Designing a small binder for a winged helix-turn-helix domain

This site poses a problem of charge and shape. It is rich in lysine and arginine, whose flexible, positively charged side chains are comfortable in water, yet it also exposes an aspartate, a methionine and several aromatic rings. A binder must replace the water it strips from the polar groups while fitting closely against the nonpolar ones. The target is a winged helix-turn-helix domain-containing protein from Eubacteriales, possibly a single domain of it. Every structure and outcome here is a computed prediction, with no affinity measurement behind it.

Target sequence: MEIFLDERVVRKNGENIDLACKEFELLKLLVSNKGLALTREIILERVWGFDYLGETRTVDMHIQKIRKKLDLFNEIKTIYKIGYRLEID

Starting binder, 88 residues: SPIPIRISPETKERIREYLVEKYKSLNSEEFDEDYLDWLLEVAIDADTLEDALDFLLNEAEQKRQSGKYVLYNNVMDVAKMIIEAALQ

The two are predicted to dock like this:
């Protein structure tokens, strides 16, 4: 999987993968903090903004869409009762 | 068209109570009521049944891979009861 941050493009197996805006921003946040567990609240604030009034559950649904689109089911770990961590190398 | 999730607060509480009683009777240290509550809140707030099941089945697979079989069974029970409630 290749992530082109400036072009906002994700490629997997030679194909561009279409991510929604918030899905790309969430992936970017996970990659920038790979190996670190991020809380749902921190993710919500960083991707949706400080004054976003939505529920943290939107984070969970976006994570699942990213996992499905990029086949990252094993790489994006749910950190029990905390949030999410990207584990790649 | 997609099947919406429309589960009343009363139905959610019935699902919660049933699963709490089931797993408390097994006296398992792995059972976690806060985890069950989180599963229900996320699943019930999904836009469609498919979105809820995608979330739940991925949670189940991670629990299976980590050897957390009681939690795996919790997730699968939630999925079954969500399907039943959504299709009524």
């Amino acid at each position: 999987m290749e992530i082109f941050l400036d072009e906002r493009v994700v490629r997997k197996n030679g194909e561009n993968i279409d991510l929604a805006c918030k899905e790309f921003e969430l992936l970017k946040l996970l990659v920038s903090n790979k190996g670190l567990a991020l809380t749902r609240e921190i993710i919500l604030e960083r991707v949706w903004g400080f004054d976003y009034l939505g529920e943290t559950r939107t984070v969970d649904m976006h994570i699942q869409k990213i996992r499905k689109k990029l086949d990252l089911f094993n790489e994006i770990k749910t950190i029990y009762k905390i949030g999410y961590r990207l584990e790649i190398d | 068209s997609p099947i919406p999730i429309r589960i009343s607060p009363e139905t959610k509480e019935r699902i919660r109570e049933y699963l709490v009683e089931k797993y408390k009777s097994l006296n398992s240290e792995e059972f976690d009521e806060d985890y069950l509550d989180w599963l229900l809140e996320v699943a019930i707030d999904a836009d469609t049944l498919e979105d809820a099941l995608d979330f739940l089945l991925n949670e189940a697979e991670q629990k299976r891979q980590s050897g957390k079989y009681v939690l795996y069974n919790n997730v699968m029970d939630v999925a079954k009861m969500i399907i039943e409630a959504a299709l009524q």

In the starting model, the binder works mainly through helices 2 and 3. Its D45, D51, E50 and D54 form salt bridges with R57, K65 and K68 on the target's helices, while its W38, V42 and F55 pack around target D60 and M61. Binder E59 and Q62 reach the target strand bearing T78, and binder D32, D34 and Y35 meet the loop bearing target Y80 and K81. Each mutant is made from the running best and compared with it.

Mutant 1. With I44S, N58G and K63M, predicted affinity rises, and this becomes the running best. Only binder position 58, in helix 3, touches the target steadily. Asparagine there lies against target Q64, R67 and F73 and hydrogen-bonds to R67, whereas glycine only grazes Q64 and F73. Meanwhile binder E59 gains a salt bridge to target R67, binder Q62 packs against that arginine, and binder V42 reaches target M61. Removing a side chain may let its neighbours settle closer, though the three mutations are not tested separately.

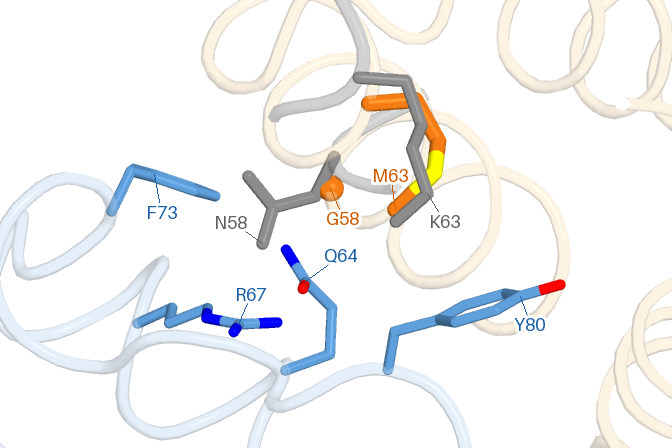
N58G and K63M with target Q64, R67, F73 and Y80; in close-ups, old side chains are gray, new ones orange and target residues blue. Only one of the repeated predictions is pictured each time, with dashes for its possible hydrogen bonds; some don't hold up in repeat predictions, and the text doesn't count them.

Mutant 2. V42N with A46E is predicted to be severely damaging, and the model cannot place the binder reliably. Binder V42, in helix 2, rests against target R57, D60 and M61, and A46 in the following loop brushes M61. Putting an amide and a carboxylate beside methionine probably trades nonpolar packing for poorly satisfied polar groups.

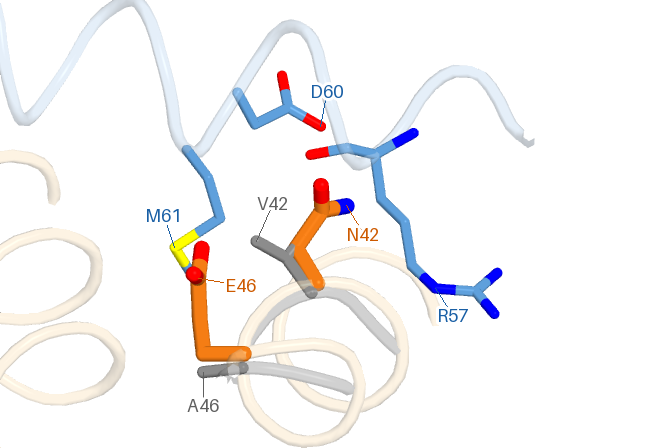
V42N and A46E, laid onto the earlier design's pose, with target R57, D60 and M61.

Mutant 3. The combination E41Y, A46R and D54S underperforms badly in silico, leaving no dependable arrangement of the complex. In the running best, binder E41 and A46 make only glancing contacts, but D54 in helix 3 forms a salt bridge with target K68 and a backbone hydrogen bond with Q64. Serine lacks the charge for that bridge, and arginine brings positive charge to an already basic site. Either could contribute.

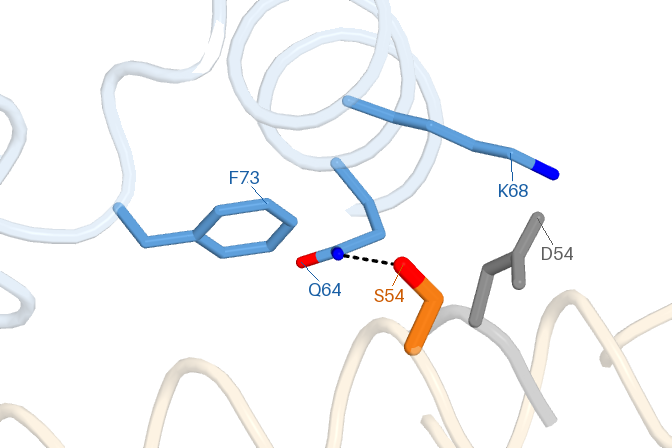
D54S with target Q64, K68 and F73.

Mutant 4. L53V and E61Y together increase predicted affinity and are carried forward. Neither original side chain, both in binder helix 3, has a steady target contact, and V53 has none either. The new Y61, however, packs against target F73 and N74 and hydrogen-bonds to N74. Tyrosine suits this loop because it pairs a broad ring with a polar tip, making it the likelier source of the gain. Elsewhere, binder D32 now packs against target K81, while binder Q65 gives up its hydrogen bonds to target N74 and K77.

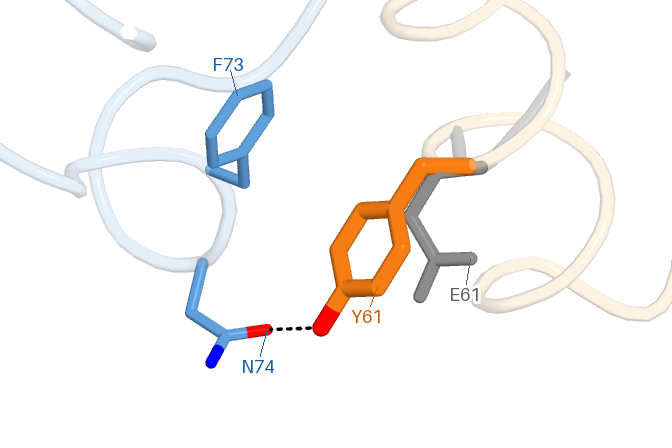
E61Y with target F73 and N74.

Mutant 5. After E41D and F55T, predicted affinity falls sharply and the binder's position becomes uncertain. In the running best, binder E41 of helix 2 forms a salt bridge with target R57, and F55 of helix 3 covers target D60, M61 and Q64. Aspartate keeps the charge but shortens the reach. Threonine is much smaller than phenylalanine and could leave a gap in the middle of the interface.

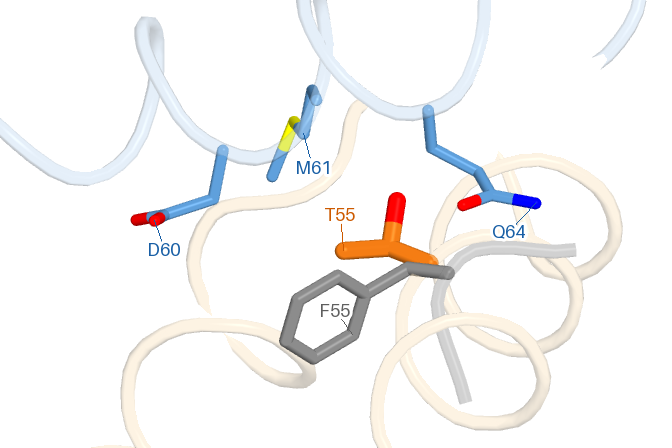
F55T with target D60, M61 and Q64.

Mutant 6. E41N, E59L and L71Y are jointly predicted to be highly damaging, with no trustworthy bound structure. Binder E41 and E59 lose the charges that pair with target R57 and R67, and leucine cannot reproduce the hydrogen bond from E59 to target T78. In binder helix 4, L71 sits against target Y80, where a larger ring might not fit.

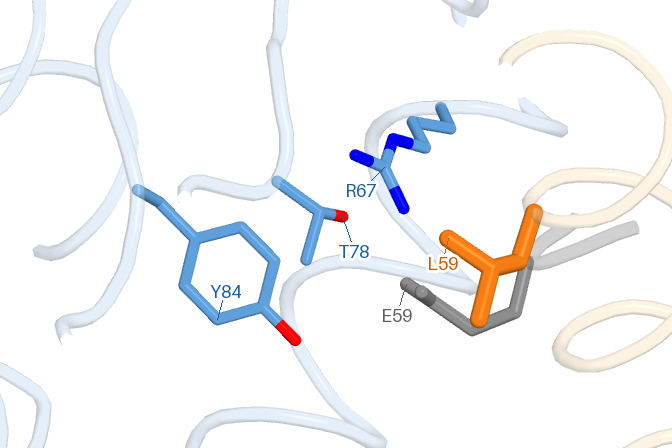
E59L with target R67, T78 and Y84.

Mutant 7. Combining D32E, A46Y and D51R lowers predicted affinity steeply, and no convincing complex emerges. Binder D51, in helix 3, pairs with target K65, so arginine would turn attraction into repulsion. Tyrosine also adds bulk where binder A46 meets target M61, and lengthening binder D32 may disturb its fit to target Y80 and K81.

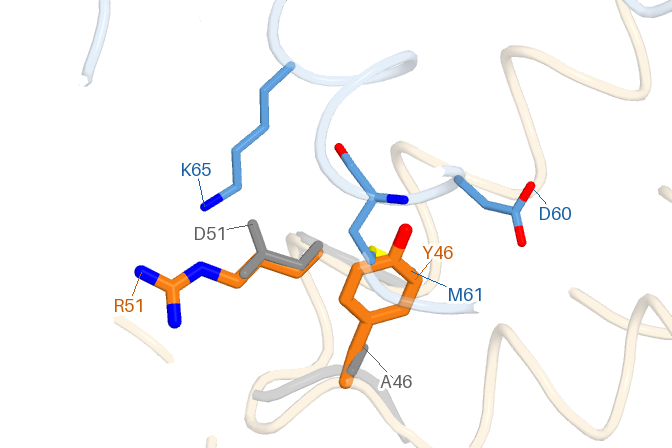
A46Y and D51R, laid onto the earlier design's pose, with target D60, M61 and K65.

Mutant 8. W38Y with Q62V falls far below the running best in silico, and its docking is unresolved. Binder W38, in helix 2, packs against target R40 and D60 and hydrogen-bonds to D60. Tyrosine is also aromatic but has a smaller ring and places its donor elsewhere. Binder Q62, in helix 3, lies along target R67, K77 and T78 and hydrogen-bonds to the backbone of F73 and T78, which a valine side chain cannot do.

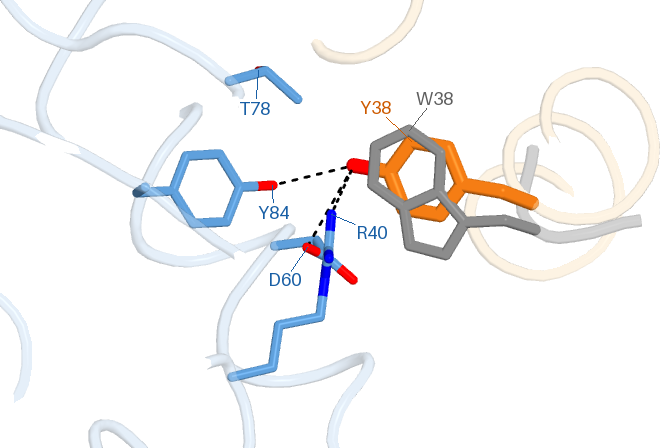
W38Y with target R40, D60, T78 and Y84.

Mutant 9. For A46L and Q65E, predicted affinity decreases greatly, and the binding mode is left in doubt. Binder A46 touches target M61, while binder Q65 only skims target N74, so the contacts explain little. Leucine should suit methionine chemically. Since glutamate, arginine and tyrosine at binder position 46 also appear in poor mutants, space may be the constraint, although none is tested alone.

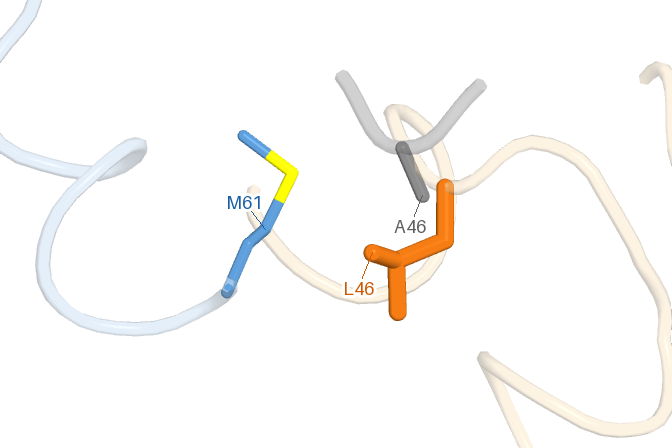
A46L with target M61.

Mutant 10. D54E with Y61Q underperforms in silico. Binder E54 keeps the salt bridge and packing with target K68 but loses the contacts D54 makes with target Q64. Binder Q61 still touches target F73 but no longer engages N74, which hydrogen-bonds to binder Q65 again. Preserving charge and polarity seems insufficient when length and shape change.

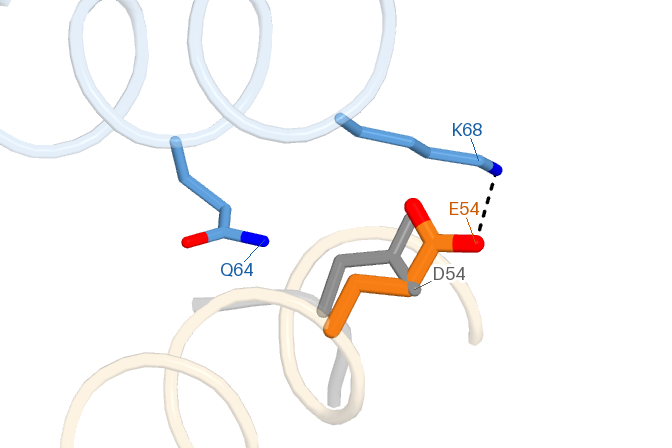
D54E with target Q64 and K68.

Mutant 11. Together, D34E, E41A and E59Q cause a large fall in predicted affinity. Binder E34, in helix 2, forms a salt bridge with target K81, which D34 hardly reaches. But binder A41 merely packs against target R57, and binder Q59 retains the hydrogen bond to target T78 while losing the packing there and the bridge to R67. Binder D32 and D45 also lose packing against target K81 and R57, respectively. A new ion pair at the edge apparently cannot offset the weakened hold on the arginines.

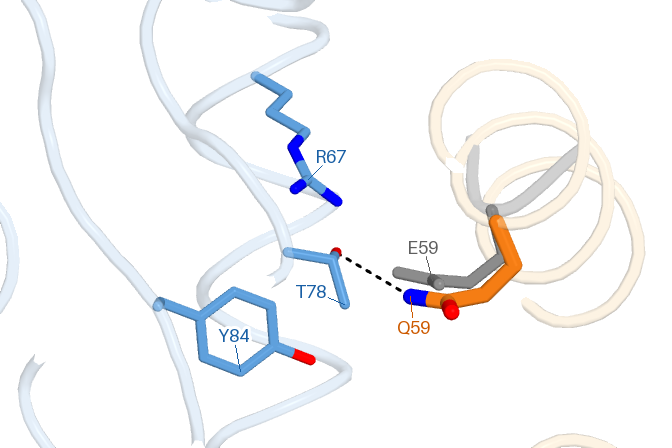
E59Q with target R67, T78 and Y84.

Mutant 12. The pair D32G and E50K is predicted to do great damage, and the model settles on no reliable placement. Glycine removes the loop side chain with which binder D32 hydrogen-bonds to target Y80 and pairs with K81. In binder helix 3, E50K puts a lysine opposite target K68, its former salt-bridge partner. Both changes plausibly erode the match of charges.

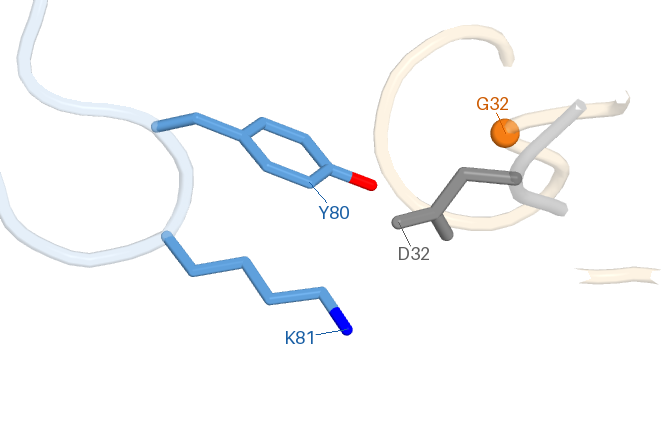
D32G with target Y80 and K81.

Mutant 13. E41I plus D54Q sends predicted affinity down sharply, without a credible model of the complex. These binder acids pair with target R57 and K68, respectively. Glutamine can still hydrogen-bond, but neither replacement offers a countercharge. Because the charge-preserving E54 also occurs in an underperforming mutant, position 54 may need aspartate's short reach as well as its charge.

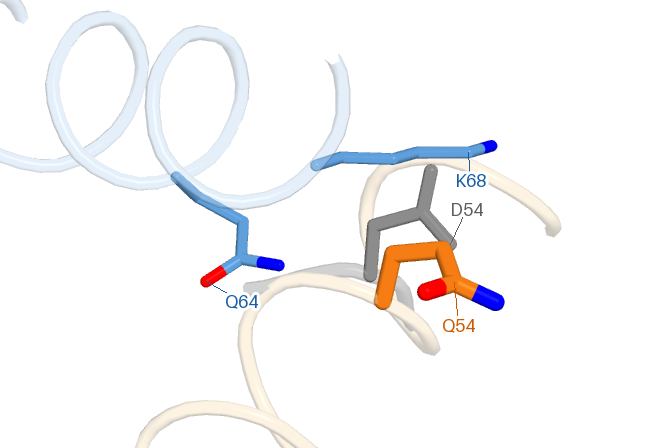
D54Q with target Q64 and K68.

Mutant 14. With E59R and Q62F, the binder underperforms by a wide margin in silico and cannot be positioned with confidence. Arginine at binder position 59 would face target R67 with a like charge. Phenylalanine at binder position 62 adds bulk and has no side-chain donor or acceptor for the target backbone at F73 and T78.

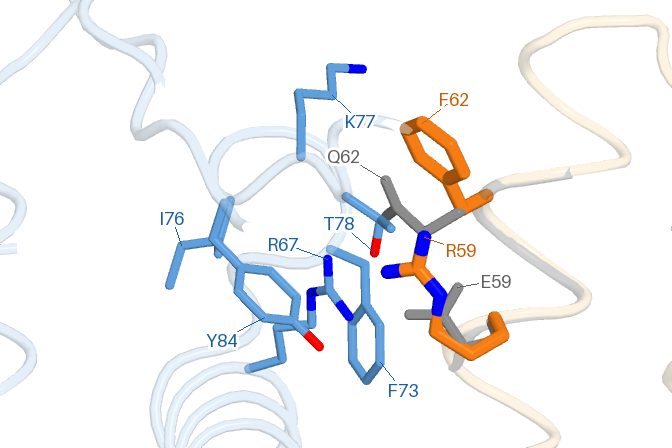
Q62F and E59R, laid onto the earlier design's pose, with target R67, F73, I76, K77, T78 and Y84.

Mutant 15. D54Y, E59H and Q62D bring a steep decrease in predicted affinity, and the bound geometry is unclear. The binder loses the acids that pair with target K68 and R67. The new acid at binder position 62 does not rescue it, perhaps because aspartate is shorter than glutamine and cannot donate hydrogen bonds to backbone carbonyls.

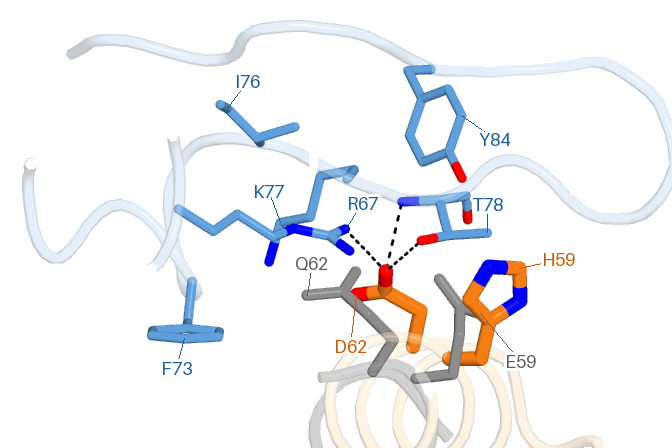
Q62D and E59H with target R67, F73, I76, K77, T78 and Y84.

Mutant 16. The set D34Y, V42K and G58N is predicted to be very damaging, and no well-defined complex results. Binder D34 has only a marginal contact with target K81. Lysine at binder position 42 might pair with target D60, but it would also sit by R57 and M61, and like asparagine it abandons valine's compact nonpolar shape. Restoring binder N58 may renew crowding near target Q64 and F73, though its share cannot be separated.

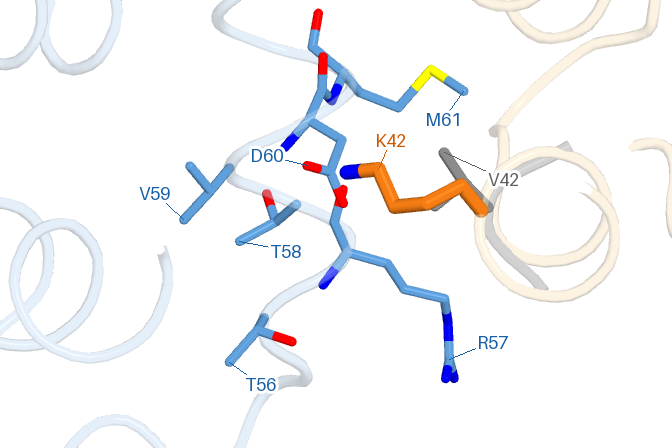
V42K, laid onto the earlier design's pose, with target T56, R57, T58, V59, D60 and M61.

Mutant 17. Y72A with M81L is predicted to be advantageous and becomes the running best. Both positions lie in binder helix 4 and make no steady target contact before or after. The one change at the interface is that binder V42 stops packing against target M61, so the contacts do not explain the gain. Alanine and leucine both favor helices and might steady the binder's own fold.

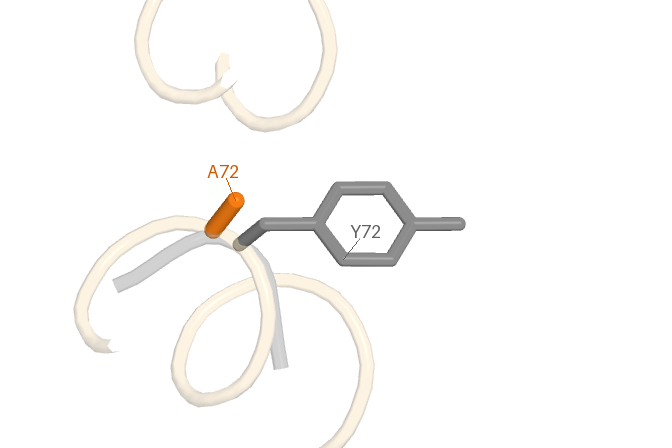
Y72A, with no target residue close enough to be drawn.

Mutant 18. Adding N74L and V75T, the binder outperforms the running best in silico, and both mutations are kept. These positions in binder helix 4 also lack steady target contacts with either the old or the new side chains. Leucine favors a helix more than asparagine does, but threonine offers no such advantage over valine, and the cause remains open.

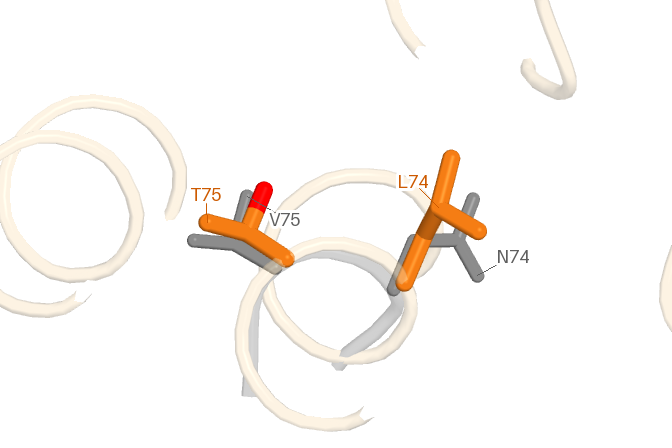
N74L and V75T, with no target residue close enough to be drawn.

Mutant 18 is the best design overall. It carries I44S, L53V, N58G, E61Y, K63M, Y72A, N74L, V75T and M81L, has a confidently modelled interface, and far outperforms the starting binder in silico.

Final binder: SPIPIRISPETKERIREYLVEKYKSLNSEEFDEDYLDWLLEVASDADTLEDAVDFLLGEAYQMRQSGKYVLANLTMDVAKLIIEAALQ

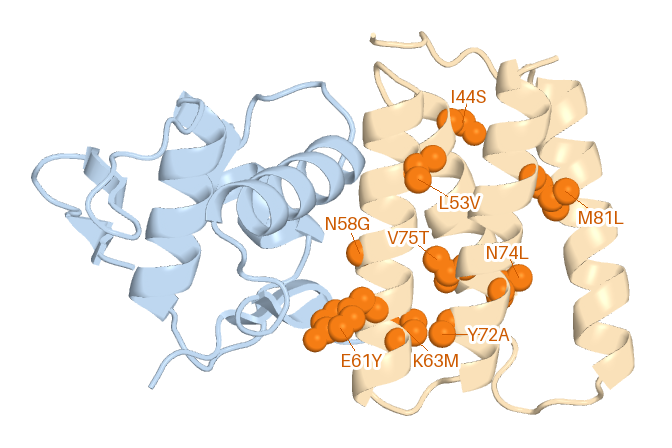
The whole final complex, with the target pale blue, the binder pale orange and side chains that differ from the start shown as orange spheres.

What does this target want from a binder? Every mutant combines mutations, so preferences at single positions are inferences. The predictions favor an acidic face with well-placed carboxylates: binder D32 at target K81, D45 at R57, D51 at K65, E50 and D54 at K68, and E59 at R67 and T78. They also favor keeping binder E41, although it is not a steady contact in the final model.

Among these charges, the predictions favor close packing, with binder W38 against target R40 and D60, a compact nonpolar V42 and an aromatic F55 over target D60 and M61, and binder Y35, K68 and L71 against target Y80. Helix 3 of the binder does best with glycine at 58, tyrosine at 61 for target F73 and N74, and glutamine at 62 to hydrogen-bond with target R67 and the nearby backbone. Helix 4 positions away from the interface leave room for predicted gains. The changes to avoid are neutralizing or reversing the paired acids, shrinking W38 or F55, making position 42 polar, enlarging A46 and replacing the amide of Q62.